The target is a bacterial killer suppression protein.

Target sequence: MDIIFKTKKFQKLCNSEVELIKKFGKTCARKIRARLDDLQAAETLEALRTLPGRCHGLKGDRKNQLSLDVEQPLRLIFEPSNLDIKRKNDGGLDWSSVNEIRVIGVEDTHD

Starting nanobody, numbered sequentially along the chain: QVQLQESGGGLVQAGGSLRVSCAASGRTDSINAMAWFRQAPGKEREFLAAMNSYGNTLYGDSVRGRFTISRDYAKNSVDLQLDGLRPEDTAVYYCAALERWARMRDESKYDYWGQGTQVTVSS

Backbone model:
């Protein structure tokens, strides 16, 4: 999928393995890299259902955002950036319709 | 700015092997991925292989198992090993670099392109 970043600062961080390790440590940086690689390689968000990281939607006021596991308790947070976001009949996000995402950052979401 | 320079093209007999190299210079710390494409006369440009800055690789279906992309850290280059070459592999081989996190097989997303190197496979 195409990946855009909410902030230029986080984009630059993700473009450098060395800076990513400095910020998050070796283990977390390795997991962030693996998640970004999977997101970039996937044709749509649907492919993430079968990949490591337990990709799932957030709840409440963040229901349009998704989480991928990195080093616990941290999560990689992102959202669909398609102009027209499609929903299934039950109101859930149609993951097969998502081919562009916006990365928000790494955070602890304990929701 | 990023500059890309291909080398290693030439004439080779069918069944032979060739290694093409792409040296990157300038602001290379901004590059997310580097890729190889080719274009034969009268055909559309074709994706061959890519490697991102983390070392993840992707191959085109037509070259899977015959071509291998690798990084040479000593030369600061991304190389494509071409094995089992056929006359239909005759083309100009292009190196490209991608600054954004886009799909690596999508040629329209690549920001920088080399001049190309000719590979000719004789029967």
């Amino acid at each position: 999928m195409d990946i855009i970043f909410k902030t230029k600062k986080f984009q630059k961080l993700c473009n450098s393995e060395v800076e990513l390790i400095k910020k998050f440590g070796k283990t977390c940086a390795r997991k962030i890299r693996a998640r970004l690689d999977d997101l970039q390689a996937a044709e749509t968000l649907e492919a993430l259902r079968t990949l490591p990281g337990r990709c799932h939607g957030l709840k409440g006021d963040r229901k349009n955002q998704l989480s991928l596991d990195v080093e616990q308790p941290l999560r990689l947070i992102f959202e669909p950036s398609n102009l027209d976001i499609k929903r299934k009949n039950d109101g859930g996000l149609d993951w097969s319709s998502v081919n562009e995402i916006r990365v928000i950052g790494v955070e602890d979401t304990h929701d | 700015q990023v500059q890309l320079q291909e080398s290693g093209g030439g004439l080779v007999q069918a069944g032979g092997s060739l290694r093409v190299s792409c040296a990157a210079s300038g602001r290379t710390d901004s590059i997310n991925a580097m890729a190889w494409f080719r274009q034969a006369p009268g055909k559309e440009r074709e994706f061959l292989a890519a490697m991102n800055s983390y070392g993840n690789t992707l191959y085109g279906d037509s070259v899977r198992g015959r071509f291998t992309i690798s990084r040479d850290y000593a030369k600061n280059s991304v190389d494509l090993q071409l094995d089992g070459l056929r006359p239909e592999d005759t083309a100009v081989y292009y190196c490209a670099a991608l600054e954004r996190w886009a799909r690596m097989r999508d040629e329209s997303k690549y920001d920088y392109w080399g001049q190309g190197t000719q590979v000719t496979v004789s029967s």

All structures and binding effects here are computed, and none has been measured.

## Trial 1

The first swap is p.Asn52Arg, in the binder's CDR2, where Asn52 grazes the target's Asp37 and Gln40. If it is made, binding is likely to be poorer. The variant has no reliable pose. Arginine could complement Asp37 in charge, but may be too long for this spot.

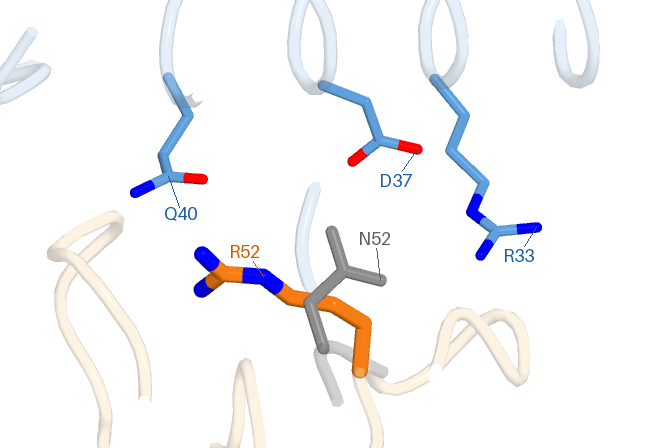
The p.Asn52Arg swap near Arg33, Asp37 and Gln40, with the old side chain gray, the new one orange and target residues blue. Dashes in these pictures mark polar contacts in a single prediction; the text counts only contacts that most of the models share.

## Trial 2

In CDR3, p.Ala102Asp+p.Arg103Ile replaces two residues whose backbones hydrogen-bond to the target, Ala102 to Gln40 and Arg103 to Asp2. Arg103 also rests against the target's Met1. The pair is predicted to weaken binding. No convincing complex forms, perhaps because the loop turns more negative beside the acidic Asp2.

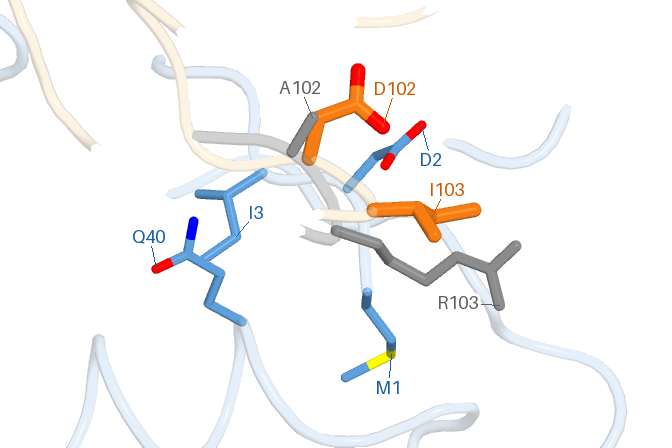
The p.Ala102Asp+p.Arg103Ile swaps, overlaid on the template's pose, with target Met1, Asp2, Ile3 and Gln40.

## Trial 3

Next is p.Trp101Phe+p.Ala102Thr. Trp101 lies against the target's Ile3, Phe5, Leu36 and Gln40 and hydrogen-bonds to Asn15, while Ala102 bonds to Gln40. Versus the template, this variant is probably the weaker binder. Its placement is uncertain. Phenylalanine lacks tryptophan's reach and ring NH, though the branched threonine could also be responsible.

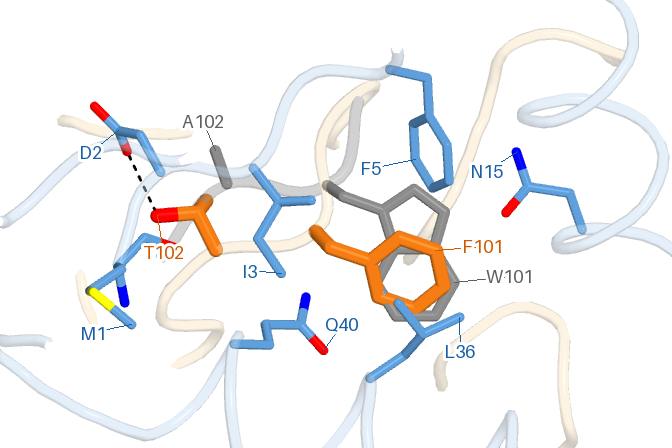
The p.Trp101Phe+p.Ala102Thr swaps among target Ile3, Phe5, Asn15, Leu36 and Gln40.

## Trial 4

The pair p.Asn32Glu+p.Ser53Ile changes CDR1's Asn32, which brushes the target's Gln40, and CDR2's Ser53, which has no lasting contact. The variant is modelled as a compromised binder. It finds no dependable pose. A new carboxylate near the target's Asp37 may be unwelcome, but the two swaps cannot be separated.

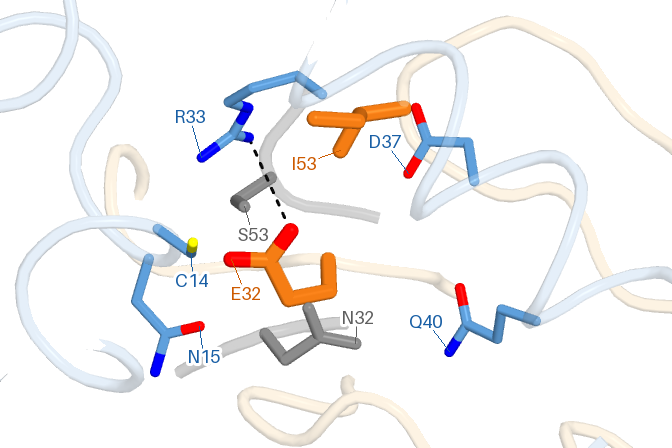
The p.Asn32Glu+p.Ser53Ile swaps near target Asn15, Arg33, Asp37 and Gln40.

## Trial 5

With p.Asn52Leu+p.Arg103Trp, the binder changes residues that lightly touch the target's Asp37 and Gln40 (Asn52) and contact Met1 and Asp2 (Arg103). Predicted binding afterwards is weaker. The complex is poorly defined, possibly because two hydrophobic side chains now face acidic, polar surface.

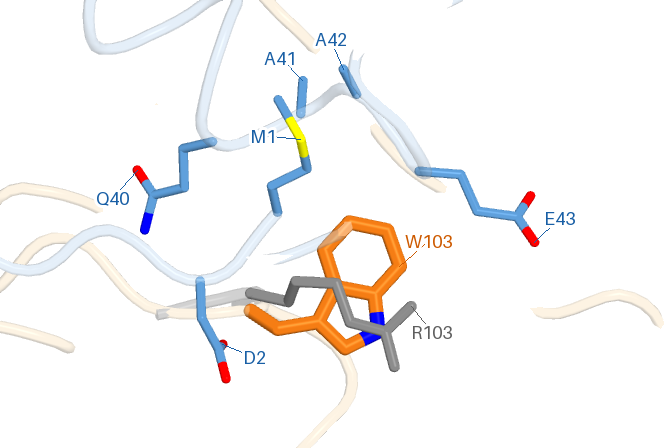
The p.Arg103Trp swap beside target Met1, Asp2 and Glu43.

## Trial 6

The single swap p.Trp101Pro removes the ring that covers the target's Ile3, Phe5 and Leu36 and bonds to Asn15. With this change, binding is likely to be poorer. No trustworthy pose emerges. Proline probably leaves the hydrophobic patch uncovered, and it also constrains the loop.

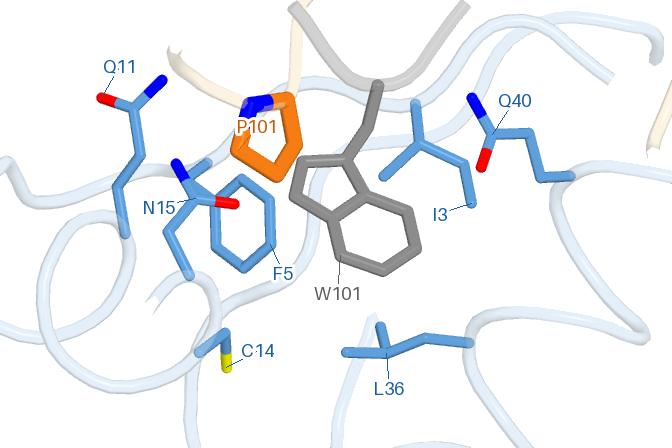
The p.Trp101Pro swap facing target Ile3, Phe5, Asn15 and Leu36.

## Trial 7

In CDR2, p.Tyr54Pro replaces a tyrosine lying against the target's Asp37. The swap leaves predicted binding about unchanged, and the template stays. Proline still meets Asp37, suggesting that this contact needs neither an aromatic ring nor a hydroxyl.

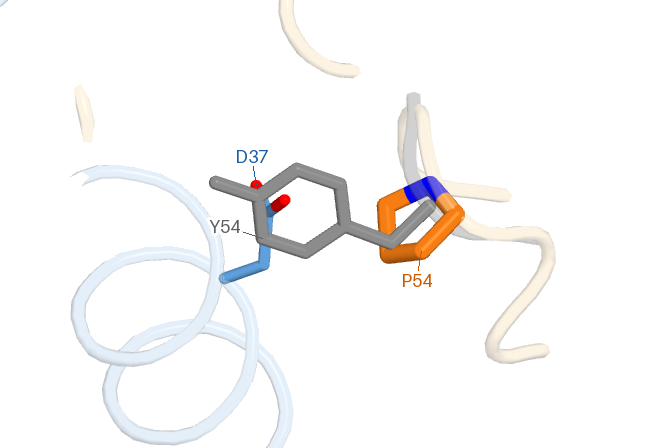
The p.Tyr54Pro swap beside target Asp37, with the old binder overlaid on the new pose.

## Trial 8

The pair p.Asn32Asp+p.Tyr54Phe alters Asn32, at the edge of the target's Gln40, and Tyr54, against Asp37. Compared with the template, this is probably the weaker binder. Its docking is unresolved. Since position 54 tolerates proline, the new negative charge is the likelier cause, though it is not tested alone.

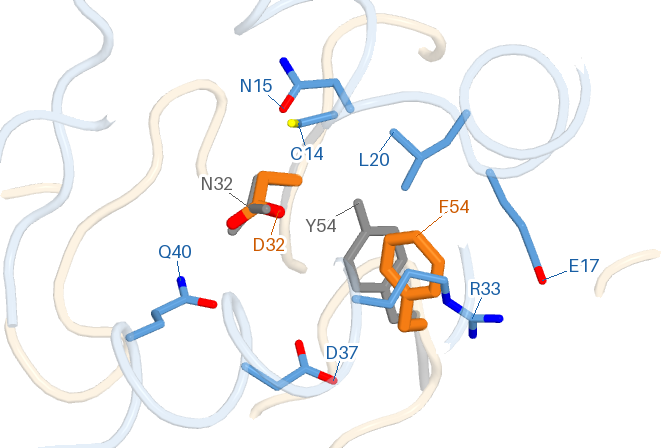
The p.Asn32Asp+p.Tyr54Phe swaps, overlaid on the template's pose, near target Asn15, Arg33, Asp37 and Gln40.

## Trial 9

With p.Trp101Ser, a small polar residue replaces the ring lying on the target's Ile3, Phe5, Leu36 and Gln40. The variant is computed to be a compromised binder. It has no credible pose. Serine is flexible where proline is rigid, so the lost ring best explains both results.

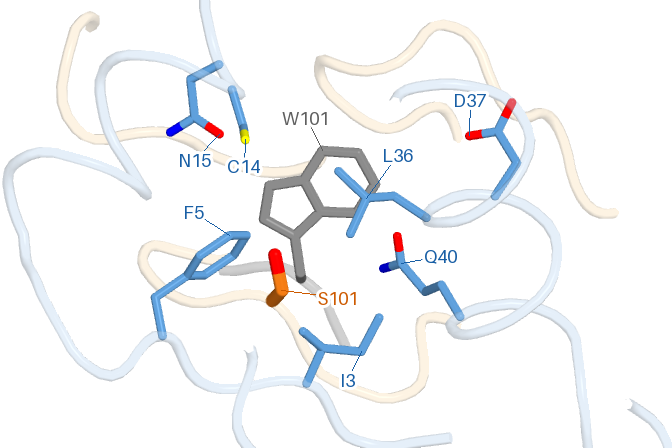
The p.Trp101Ser swap facing target Ile3, Phe5, Leu36 and Gln40.

## Trial 10

The pair p.Ser53Ile+p.Arg105Asn changes a CDR2 and a CDR3 residue, neither in steady contact with the target. Predicted binding afterwards is far stronger, and this variant becomes the template.

Ile53 settles against the target's Asn15, while Asn105 makes no lasting contact. The binder's Tyr54 gains Leu36, and its Arg103 picks up Glu43 but loses the backbone bond to Asp2. Extra buried surface may help, as may a changed CDR3 shape. Neither swap is isolated, and Ile53 also appeared in the weaker variant of trial 4.

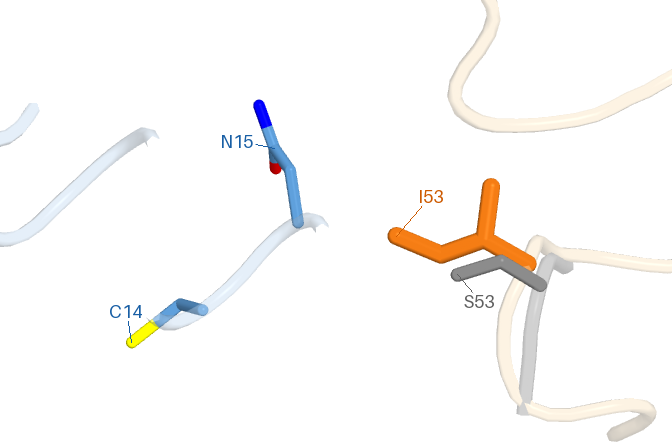
The p.Ser53Ile swap beside target Cys14 and Asn15.

## Trial 11

Next is p.Ala102Met+p.Arg103Glu. Ala102 bonds to the target's Gln40, and Arg103 now touches Glu43 and hydrogen-bonds to the backbone of Ala41. If both swaps are made, binding is likely to be far poorer. The pose becomes unreliable. Charge reversal near the target's Asp2 and Glu43 is a plausible cause, although methionine may contribute.

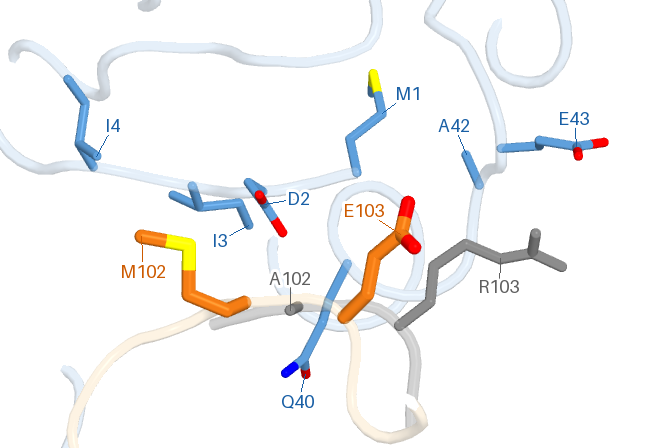
The p.Ala102Met+p.Arg103Glu swaps near target Asp2, Gln40 and Glu43.

## Trial 12

The pair p.Ile53Val+p.Ala102Gly trims Ile53, which rests on the target's Asn15, and Ala102, whose backbone bonds to Gln40. It is predicted to weaken binding.

The binder shifts, leaving Val53 only grazing Arg33 and Asp37, though Gly102 keeps the Gln40 bond. The binder's Asn32 trades its bond to Gln40 for one to Arg33, and its Tyr54 loses a bond to the Cys14 backbone. Smaller side chains and a more flexible CDR3 may loosen the fit.

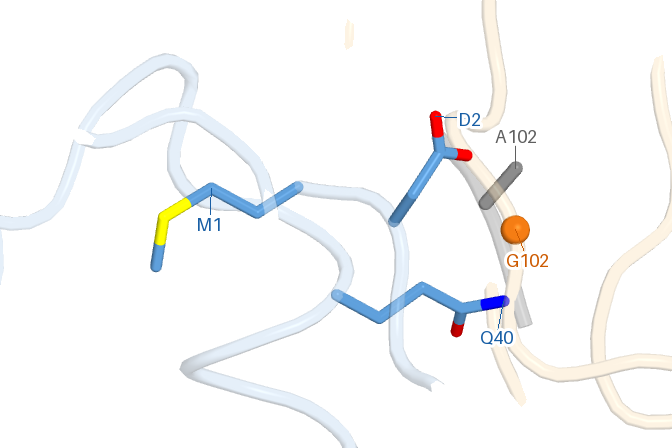
The p.Ala102Gly swap near target Met1, Asp2 and Gln40.

## Trial 13

In p.Asn32Asp+p.Asn56Arg, the old Asn32 hydrogen-bonds to the target's Gln40, and CDR2's Asn56 lies against Asp37. Versus the template, the variant is probably the weaker binder.

Asp32 keeps its bond, and Arg56 touches Ala41 and forms salt bridges with Asp37 and Asp38. The binder's Arg103 returns from Glu43 to Met1 and Asp2, and its Tyr54 loses Leu36. These contacts do not clearly explain the decline, but an acid at position 32 is again present.

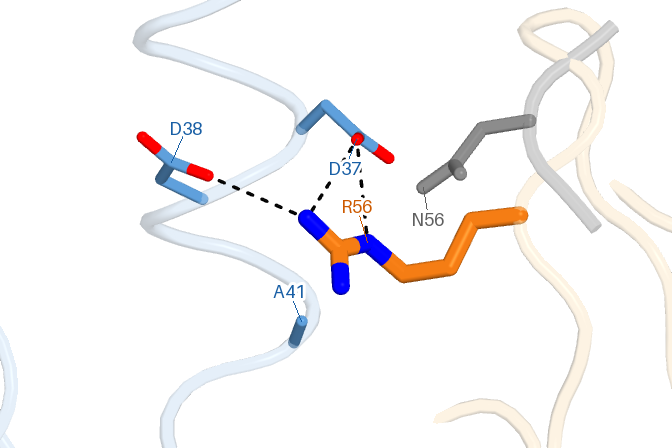
The p.Asn56Arg swap with target Asp37, Asp38 and Ala41.

## Trial 14

The pair p.Asn52Ser+p.Ala102Leu shortens Asn52, which now hydrogen-bonds to the target's Asp37 and Gln40, and enlarges Ala102, also bonded to Gln40. The variant is modelled as an improved binder and becomes the template.

Ser52 keeps the Asp37 bond, while Leu102 holds Gln40 and adds packing against Asp2. The backbones of the binder's Ile53 and Tyr54 now bond to Asp37, and Tyr54 reaches Ala34. Their respective contacts with Asn15 and Cys14 disappear, as does the bond from the binder's Asn32 to Gln40. Serine may let CDR2 sit closer to the helix while leucine adds surface, so the credit belongs to the pair.

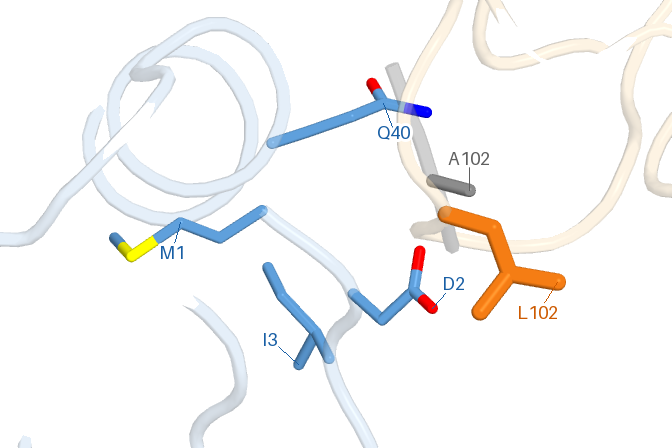
The p.Ala102Leu swap beside target Met1, Asp2, Ile3 and Gln40.

## Trial 15

Next is p.Asn32Asp+p.Arg103Lys. Asn32 skims the target's Asn15, Arg33, Asp37 and Gln40. Arg103 lies on Met1, holds Asp2 by a salt bridge and a backbone bond, and bonds to the backbone of the target's Asn99. Predicted binding after these swaps is far weaker. No clear pose remains. Lysine keeps the charge but may not reproduce arginine's network, and Asp32 may be repelled by Asp37.

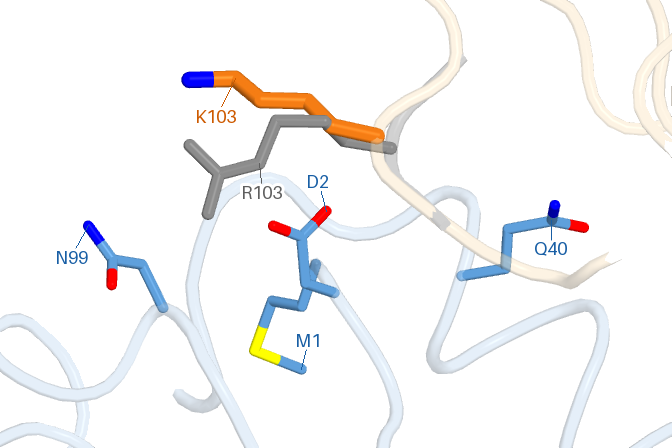
The p.Asn32Asp+p.Arg103Lys variant overlaid on the template's pose, showing position 103 with target Met1, Asp2, Gln40 and Asn99.

## Trial 16

The swap p.Leu58Met changes a CDR2 residue with no steady target contact. If it is made, binding is likely to be comparable, so the template stays. Methionine just reaches the target's Ala41 and Glu43, apparently too lightly to matter.

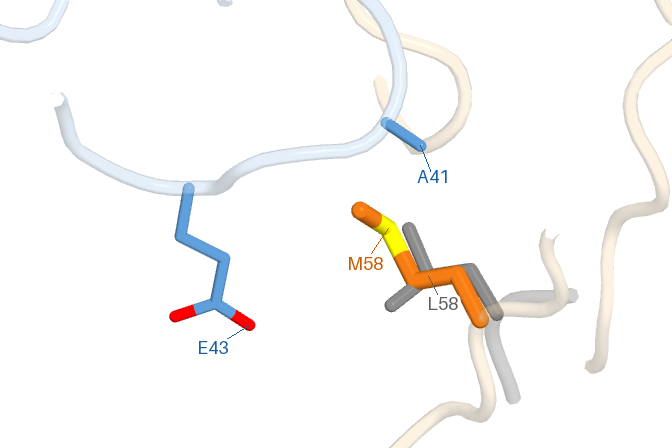
The p.Leu58Met swap near target Ala41 and Glu43.

## Trial 17

In CDR3, p.Glu99Leu replaces a glutamate that only grazes the target's Asn15. The swap is predicted to strengthen binding and is kept. Leucine touches Asn15 just as faintly, so contacts do not explain the gain. It may steady the loop, or remove a charge unsuited to this acidic surface.

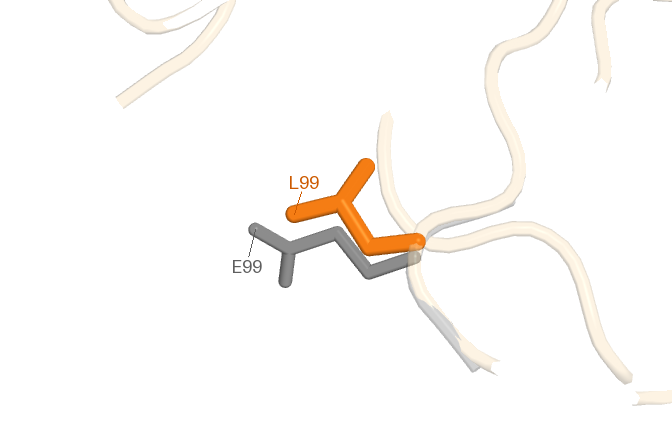
The p.Glu99Leu swap, with no target residue close enough to be drawn.

## Overall best design

The best design carries p.Asn52Ser+p.Ser53Ile+p.Glu99Leu+p.Ala102Leu+p.Arg105Asn. It has a confidently modelled interface and is predicted to bind far better than the starting nanobody.

Final sequence: QVQLQESGGGLVQAGGSLRVSCAASGRTDSINAMAWFRQAPGKEREFLAAMSIYGNTLYGDSVRGRFTISRDYAKNSVDLQLDGLRPEDTAVYYCAALLRWLRMNDESKYDYWGQGTQVTVSS

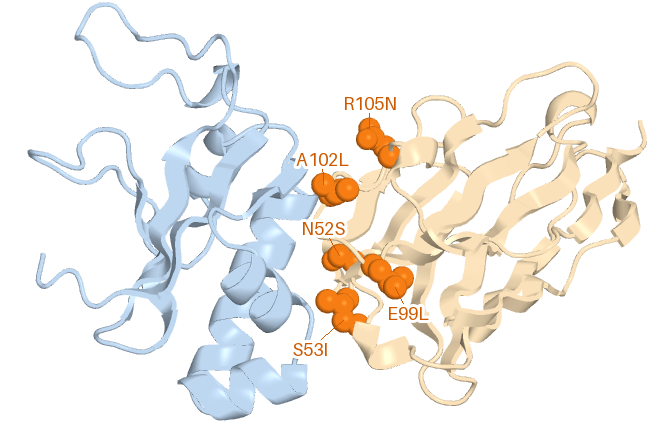
The final complex, with the target pale blue, the binder pale orange and side chains that differ from the start as orange spheres.

## What the target wants

In CDR3, the predictions favor tryptophan at binder position 101, covering the target's Ile3, Phe5 and Leu36 and bonding to Asn15. Position 102 holds Gln40 through its backbone, and leucine there also packs against Asp2. Arginine is favored at 103, facing Met1 and Asp2, although all its replacements came with a second swap. The binder's Arg100 and Met104 add contacts with Gln40, and Lys109 makes another salt bridge to Asp2.

In CDR2, the predictions favor a small polar residue at 52, which joins Asn56 and the backbones of 53 and 54 in hydrogen-bonding to the target's Asp37. Tyr54 lies along that helix, although proline did about as well in the starting design. Away from the main contacts, leucine is favored over glutamate at binder position 99, and Ile53 and Asn105 are favored as a pair.

The predictions disfavor shrinking Trp101 or putting arginine at 52. Every variant with a new acid at binder position 32, 102 or 103 also fared worse, always alongside another swap, which suggests keeping negative charge away from the target's Asp2 and Asp37.